Engineer: Which surface of the target does the binder cover?

Analyst: The starting antibody Fv lies across a helix and the neighbouring strands of the CRISPR-associated endoribonuclease Cas2 from Fibrobacter. Every structure and binding outcome here is a computer prediction, not a measurement.

Engineer: The target sequence is: MKYLVAFDISNSRRRGRMVKLCLATGFRVQKSVFESFLDSVQVASFENEAEKIIDPDTDSVRLYPIDARADEGVRIVGCGKRIENPAFKVL

The starting binder, numbered sequentially along each chain, is: VH: EVQLVESGGGLVQPGGSLRLSCAASEFIFSEYPMSWVRQAPGKGLEWVSVIAAKGPTKYADSVKGRFTISRDNSKNTLYLQMNSLRAEDTGVYYCARLDVSYFDYWGQGTLVTVSS VL: DIQMTQSPSSLSASVGDRVTITCQASQDIDDLLNWYQQKPGKAPKLLIFDANTLQTGVPSRFSASGSGTDFTFTISSLQPEDIATYYCHQGLRMPLTFGQGTRLEIK

Predicted structure:
Amino acid sequence: MKYLVAFDISNSRRRGRMVKLCLATGFRVQKSVFESFLDSVQVASFENEAEKIIDPDTDSVRLYPIDARADEGVRIVGCGKRIENPAFKVL
Amino acid sequence: EVQLVESGGGLVQPGGSLRLSCAASEFIFSEYPMSWVRQAPGKGLEWVSVIAAKGPTKYADSVKGRFTISRDNSKNTLYLQMNSLRAEDTGVYYCARLDVSYFDYWGQGTLVTVSS
Amino acid sequence: DIQMTQSPSSLSASVGDRVTITCQASQDIDDLLNWYQQKPGKAPKLLIFDANTLQTGVPSRFSASGSGTDFTFTISSLQPEDIATYYCHQGLRMPLTFGQGTRLEIK
Repeated sequence: MKYLVAFDISNSRRRGRMVKLCLATGFRVQKSVFESFLDSVQVASFENEAEKIIDPDTDSVRLYPIDARADEGVRIVGCGKRIENPAFKVL
Repeated sequence: EVQLVESGGGLVQPGGSLRLSCAASEFIFSEYPMSWVRQAPGKGLEWVSVIAAKGPTKYADSVKGRFTISRDNSKNTLYLQMNSLRAEDTGVYYCARLDVSYFDYWGQGTLVTVSS
Repeated sequence: DIQMTQSPSSLSASVGDRVTITCQASQDIDDLLNWYQQKPGKAPKLLIFDANTLQTGVPSRFSASGSGTDFTFTISSLQPEDIATYYCHQGLRMPLTFGQGTRLEIK
């Protein structure tokens, strides 16, 4: 299943370790946002490893499950890219 | 020191197929994303594909649907299956290790020539 | 896709000269900009990552700076062994794009 993994980690060393963890199962889409591909066992493993990396007093990691319907509805706005409008695709 | 050794390049006709291999040693291969980067003769570097340590893949638009990246972590080997080859696919293909955001180690490259 | 534009495309300089190469990203890539050296007939070699961090074993005459969209690579005193093509590369998002390269020659 696809997950959007977003983290807020100010310490450079811990942030680098989190990026390395995310790159095992996915790819970066924003500086601190990854699309990761995890089954239920891999989600549990990811959470366990993330707990070893973060400082729970200052850091956070969020995993948002993205099912097939949600993934098809993703809209992207950015420099040099066309905006895909889901209304055109639904018509 | 990290070592990456590519093989499987050669001369092939347009529409043909070729499979590249990259033998990795001196690091824990299963922990790193791996990539193919190519260079046409006299041209710059072009990213081709990446495979995450645990299997997810991405491709450049120019090769999507024709090329397949894969890995065998038990053999420390990265692969690139190239189908429906075109003249513009001609170049040196490098195996590279991705560490966070950069390619820290590169193989020597293997030459692929697509020509009638 | 993030486009990377290097300047100049080629350049000749004398031993001992200060050499400067620039790289511009079409989008903000923060500090995720890397520099590679490729000597004739050889594979690329990482010199500088994350805008300004030297890779282990890289001579101190190499340096770089920048953030956002504008980046600079400098050789403080050019040596004969620095004849190469230099590439910038963004590590933020797929496709991981390179600049077109800067060919450096010694006069």

Are light Leu32Tyr and light Met94Val together harmful or helpful to the complex?

Analyst: Neither; they are predicted to be roughly neutral, so the parent sequence, our best so far, stays. Light Tyr32 rests against target Arg28, which leucine only grazes, while light Val94 gives up most of methionine's contact with target Phe27. A gain and a loss may cancel.

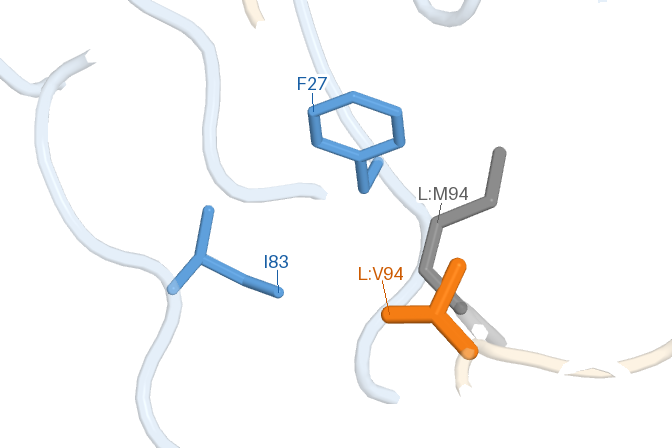
Light Met94Val is shown by target Phe27 and Ile83, with the old side chain gray, the new one orange and target residues blue. Here and below, any dashes link polar atoms that lie close in one sampled model; the text follows the consensus of the predictions, so the two can differ.

Engineer: Do heavy Pro56Val and light Gln27Met leave binding unchanged?

Analyst: No, predicted binding goes down. In the parent sequence, heavy Pro56 lies against target Thr25, Phe27 and Phe37, and light Gln27 meets target Cys79. The variant cannot be placed reliably, and neither edit can be singled out.

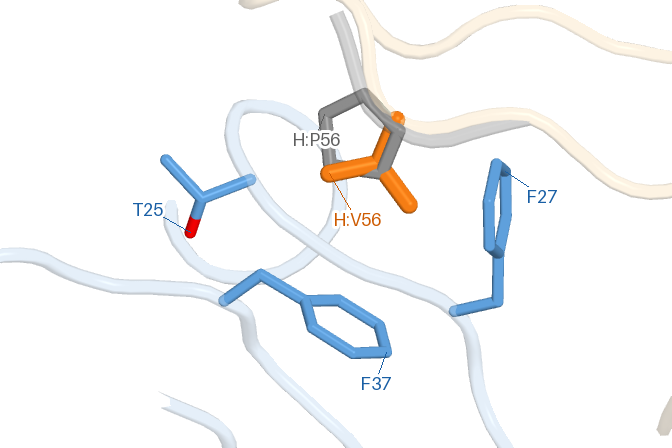
Heavy Pro56Val is shown with target Thr25, Phe27 and Phe37.

Engineer: True or false: heavy Val100Ile would cost some binding.

Analyst: False; modelled binding is retained, and the parent sequence stays. Both side chains at this CDR-H3 position touch target Val19, so the extra carbon seems to add little.

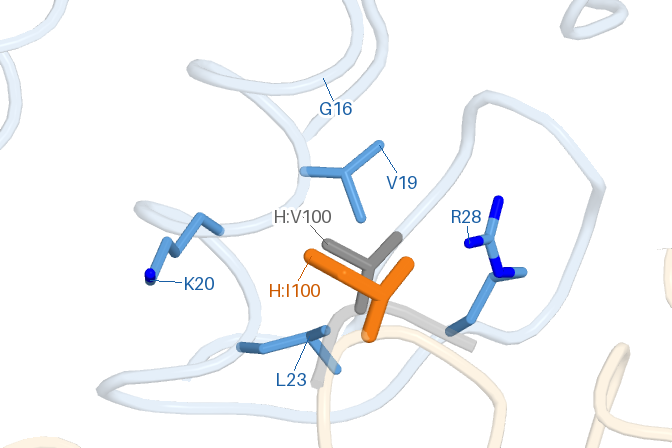
Heavy Val100Ile is shown with target Val19, Lys20 and Leu23.

Engineer: Should heavy Val100Gln be avoided?

Analyst: No, it greatly boosts predicted binding and enters the parent sequence. Glutamine keeps target Val19 and also reaches Lys20. Its length and polar tip may suit a spot where nonpolar and charged surfaces meet. Elsewhere, light Leu32 settles against target Arg28, light Leu92 meets target Gln30, and light Arg93 hydrogen-bonds to the backbone of target Val29.

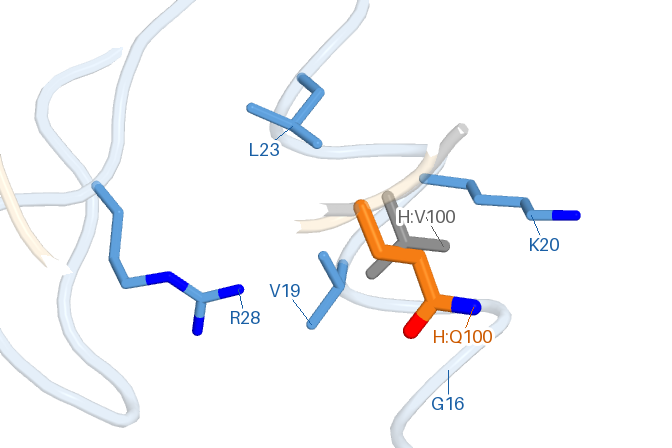
Heavy Val100Gln is shown with target Gly16, Val19 and Lys20.

Engineer: Predict the consequence of heavy Ser101Arg and light Leu32Val for target engagement.

Analyst: Much weaker engagement is expected. Heavy Ser101 skims target Arg28, and light Leu32 leans on it. A new arginine might repel that positive charge, and valine might fall short of it, but there is no dependable model of the complex to tell.

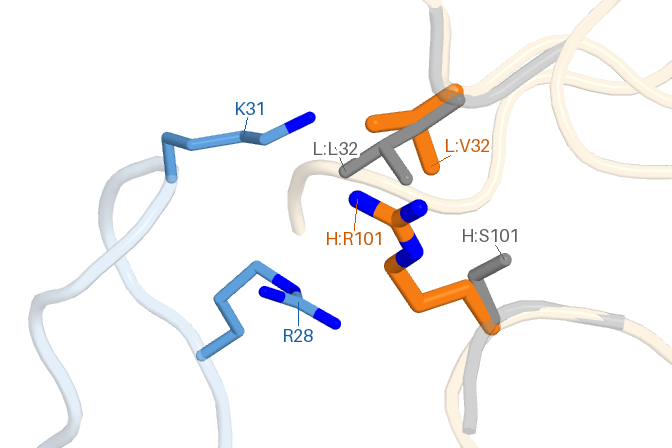
Heavy Ser101Arg and light Leu32Val are overlaid on the parent sequence's pose by target Arg28 and Lys31.

Engineer: Do heavy Ala52Thr, light Leu92Pro and light Arg93Gln weaken binding?

Analyst: Yes, severely, in the prediction. Heavy Ala52 fits against target Thr25 and Phe27, light Leu92 against target Gln30, and light Arg93 against target Val29. The variant's placement is uncertain, and any of these edits could be responsible.

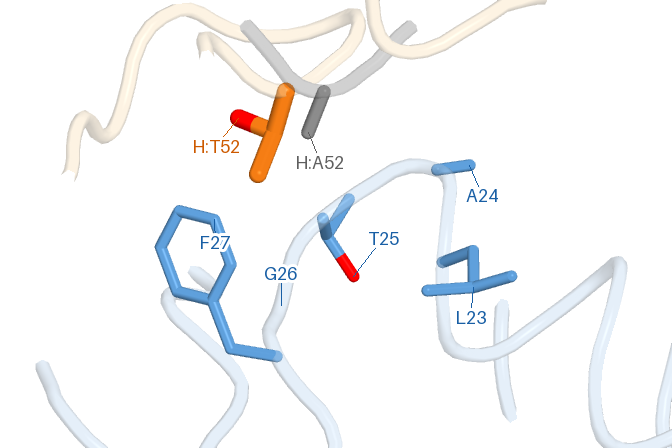
Heavy Ala52Thr is shown with target Thr25, Gly26 and Phe27.

Engineer: Is heavy Lys54Leu harmful or helpful?

Analyst: Neither; it is computed as roughly neutral and is not kept. Both residues touch target Ala24 and Thr25. The hydrogen bond to Ala24 joins two backbones, which may explain why this CDR-H2 position tolerates the swap.

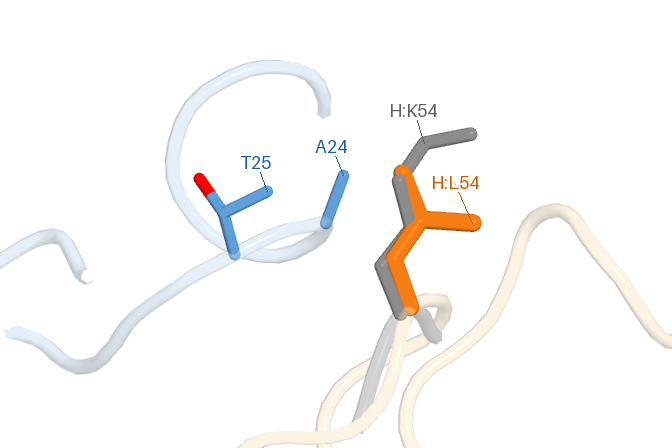
Heavy Lys54Leu is shown with target Ala24 and Thr25.

Engineer: Do heavy Ala53Thr, heavy Lys58Gln and light Met94Leu leave binding unchanged?

Analyst: No, predicted binding goes up, and all three join the parent sequence. Heavy Thr53 adds a backbone hydrogen bond with target Leu23. Heavy Gln58 keeps target Phe27, reaches Ile83 and bonds to the Glu84 backbone, while light Leu94 stays on Phe27. Heavy Ile51, Gly55 and Pro56 also engage the target's C-terminal tail at Phe88 and Lys89, although light Leu92 loses target Gln30 and light Arg93 its hydrogen bond. The hold on the tail may explain the gain, but no single edit can take the credit.

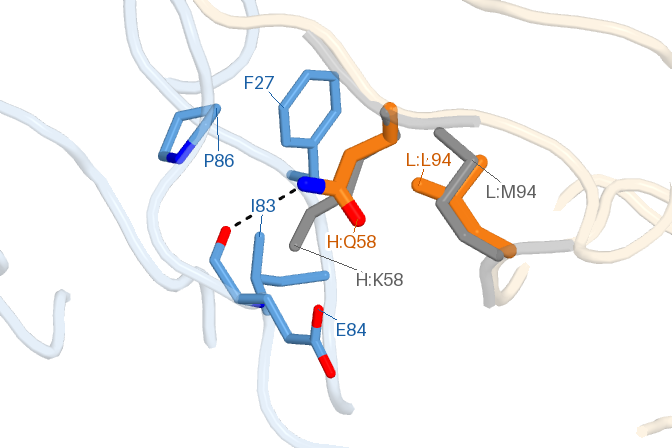
Heavy Lys58Gln and light Met94Leu are shown with target Phe27, Ile83 and Glu84.

Engineer: True or false: heavy Lys54Leu would cost this parent sequence some binding.

Analyst: False; binding is predicted to hold steady, and the edit is again left out. The contacts with target Ala24 and Thr25 persist, and heavy Leu98 picks up target Leu23 without evident benefit.

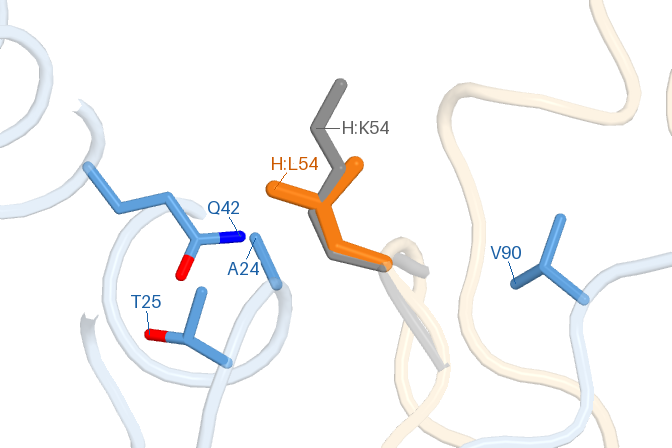
Heavy Lys54Leu is shown with target Ala24, Thr25, Gln42 and Val90.

Engineer: Should heavy Lys54Leu combined with light Arg93Pro be avoided?

Analyst: No, the pair boosts modelled binding and is carried forward. Heavy Leu54 keeps lysine's contacts, while light Pro93 only brushes target Val29, where arginine sits closely. Light Ile2 gains target Cys79 and light Leu92 regains target Gln30, but heavy Asp99 and Gln100 let go of target Lys20. Since Lys54Leu alone is neutral, proline seems to make the difference, at least in this pairing. It may stiffen CDR-L3; its own contacts do not explain the gain.

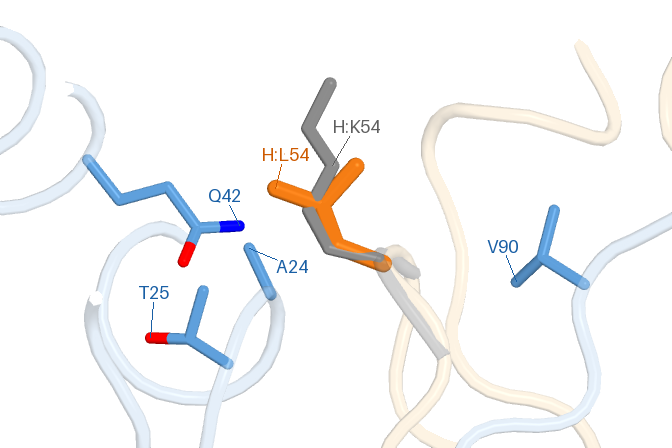
Heavy Lys54Leu is shown among target Ala24, Thr25, Gln42 and Val90.

Engineer: What do heavy Pro56Val and light Asn52Ser mean for target engagement?

Analyst: Weaker engagement is predicted. Heavy Val56 keeps target Thr25 and Phe27 but trades Pro86 and Phe88 for Phe37, and heavy Thr57 loses its backbone pairing with target Ala87. Light position 52 makes no lasting contact either way, so losing proline is the likelier cause, though unproven.

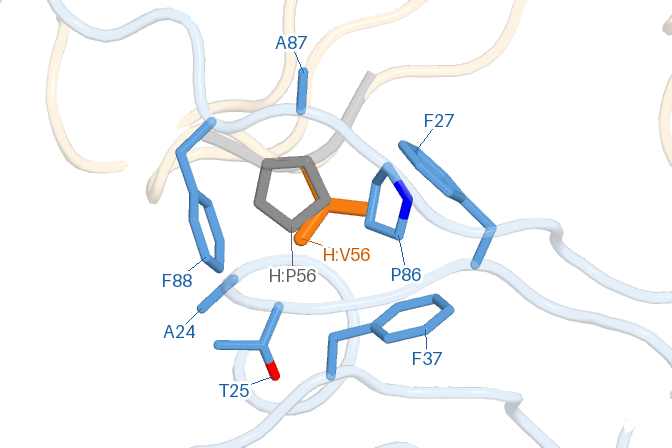
Heavy Pro56Val is shown with target Phe27, Phe37, Pro86 and Phe88.

Engineer: Do heavy Thr53Gly and heavy Gln100Val weaken binding?

Analyst: Yes, computed binding falls sharply. Heavy Gly53 lacks threonine's packing against target Ala24, and its backbone bond shifts from Leu23 to Ala24. Heavy Val100 keeps target Val19 but misses Gly16. Bonds from heavy Thr57 to target Ala87 also go, as does light Leu32's contact with target Arg28. This fits the earlier preference for glutamine, though both edits may contribute.

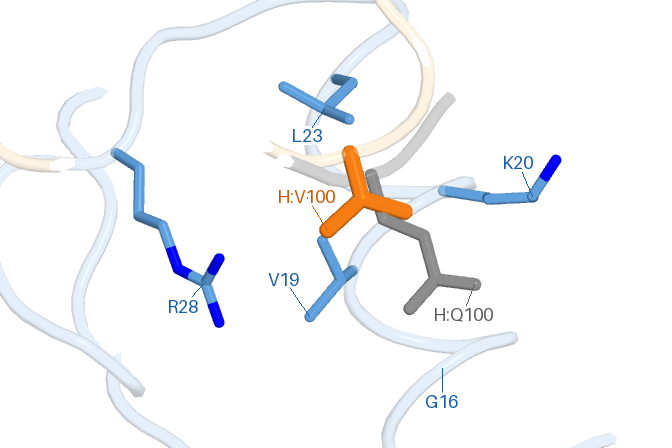
Heavy Gln100Val is shown with target Gly16, Val19 and Lys20.

Engineer: Are heavy Gly55Ile and heavy Pro56Ala harmful or helpful?

Analyst: Very harmful, by prediction. Heavy Ile55 touches target Phe88 but loses glycine's backbone bond with Lys89. Heavy Ala56 retains only target Phe27, and heavy Ile51 and Thr57 lose tail contacts. Glycine's flexibility beside proline's rigid ring may shape a turn that lines up with the tail.

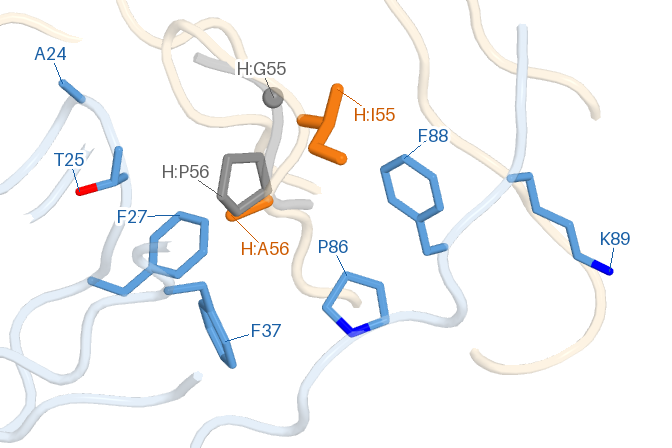
Heavy Pro56Ala and Gly55Ile are shown with target Phe27, Phe88 and Lys89.

Engineer: Do heavy Leu54Val and heavy Gln58Phe leave binding unchanged?

Analyst: No, expected binding goes down. The shorter heavy Val54 keeps its backbone bond but no longer nestles against target Ala24 and Thr25. Heavy Phe58 touches target Lys81 and Ile83, leaves Phe27 and has no amide to bond with Glu84. Backbone bonds to target Leu23 and Lys89 also disappear. Either edit could matter.

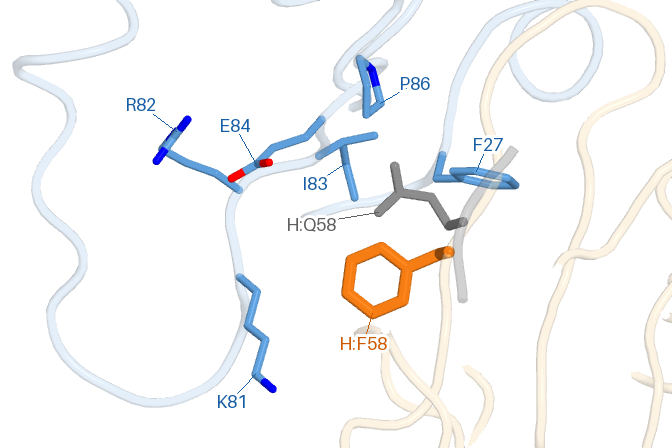
Heavy Gln58Phe is shown with target Phe27, Lys81, Ile83 and Glu84.

Engineer: True or false: heavy Gly55Phe and heavy Pro56Gln would cost some binding.

Analyst: True, a large loss is predicted. Heavy Phe55 finds no stable contact to replace glycine's bond with target Lys89, and heavy Gln56 exchanges target Pro86 and Phe88 for Phe37. Heavy Thr53 also loses contacts with the target helix. A restored salt bridge between heavy Asp99 and target Lys20 apparently cannot compensate.

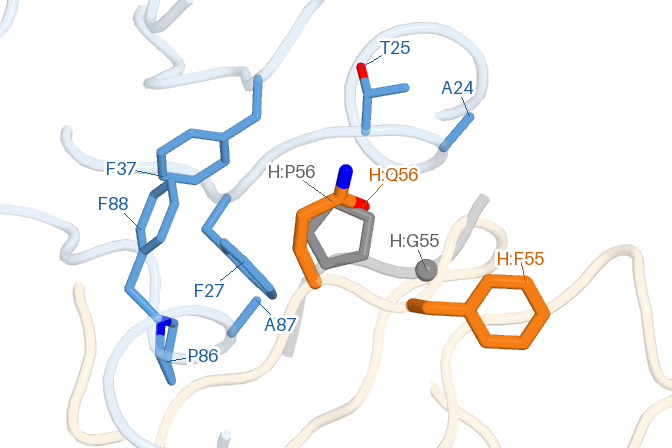
Heavy Pro56Gln and Gly55Phe are shown with target Phe27, Phe37, Pro86 and Phe88.

Engineer: Should the combination of heavy Glu31Tyr, Thr53Gly and Pro56Ile be avoided?

Analyst: Yes, modelled binding drops steeply. Heavy Tyr31 loses glutamate's faint contact with target Lys20, heavy Gly53 hardly reaches target Leu23 and Ala24, and heavy Ile56 swaps target Thr25, Pro86 and Phe88 for Phe37 and Asn85. Backbone bonds to the tail vanish, and heavy Lys64 approaches the similarly charged target Lys81. A disturbed CDR-H2 is a plausible cause.

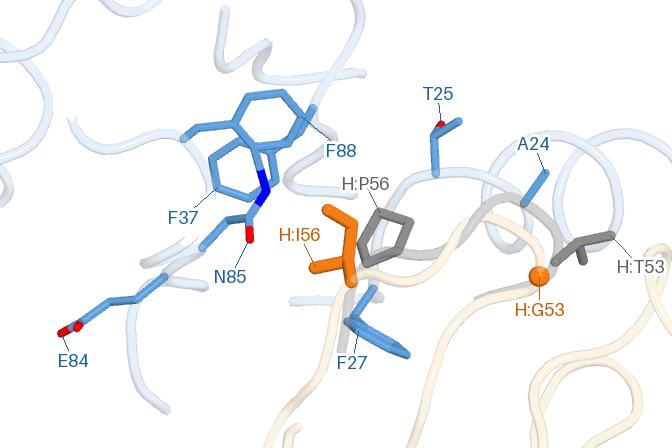
Heavy Pro56Ile and Thr53Gly are shown with target Ala24, Phe27, Phe37 and Asn85.

Engineer: Which design is best overall?

Analyst: The one carrying heavy Ala53Thr, Lys54Leu, Lys58Gln and Val100Gln with light Arg93Pro and Met94Leu. Its interface is confidently modelled, and its predicted binding is far better than at the start.

Its sequence is: VH: EVQLVESGGGLVQPGGSLRLSCAASEFIFSEYPMSWVRQAPGKGLEWVSVIATLGPTQYADSVKGRFTISRDNSKNTLYLQMNSLRAEDTGVYYCARLDQSYFDYWGQGTLVTVSS VL: DIQMTQSPSSLSASVGDRVTITCQASQDIDDLLNWYQQKPGKAPKLLIFDANTLQTGVPSRFSASGSGTDFTFTISSLQPEDIATYYCHQGLPLPLTFGQGTRLEIK

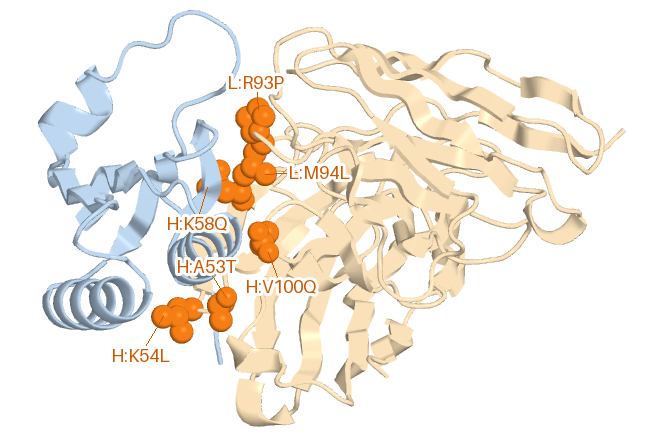
The whole final complex shows the target in pale blue and the binder in pale orange, with side chains that differ from the start as orange spheres.

Engineer: What does this target want from a binder?

Analyst: The predictions favor a CDR-H2 that makes backbone hydrogen bonds with both the target helix, at Leu23 and Ala24, and the tail, at Ala87 and Lys89. Heavy framework Arg71 extends that pairing to target Leu91. The preferred loop has heavy Thr53, Gly55, Pro56 and a hydrogen-bonding Gln58, with leucine or lysine at 54.

They also favor nonpolar side chains around target Phe27, supplied by heavy Val50, Ala52 and Pro56 and light Leu94. Heavy position 100 does better with glutamine than with valine or isoleucine. Light Asp30 and Asp31 complement target Lys31, light Leu32 covers target Arg28, and proline suits light position 93.

The main thing to avoid is replacing heavy Gly55 or Pro56: every variant that does so has weaker predicted binding, although each carries multiple edits. With the same caveat, be wary of glycine at heavy 53, phenylalanine at heavy 58 and added positive charge beside target Arg28.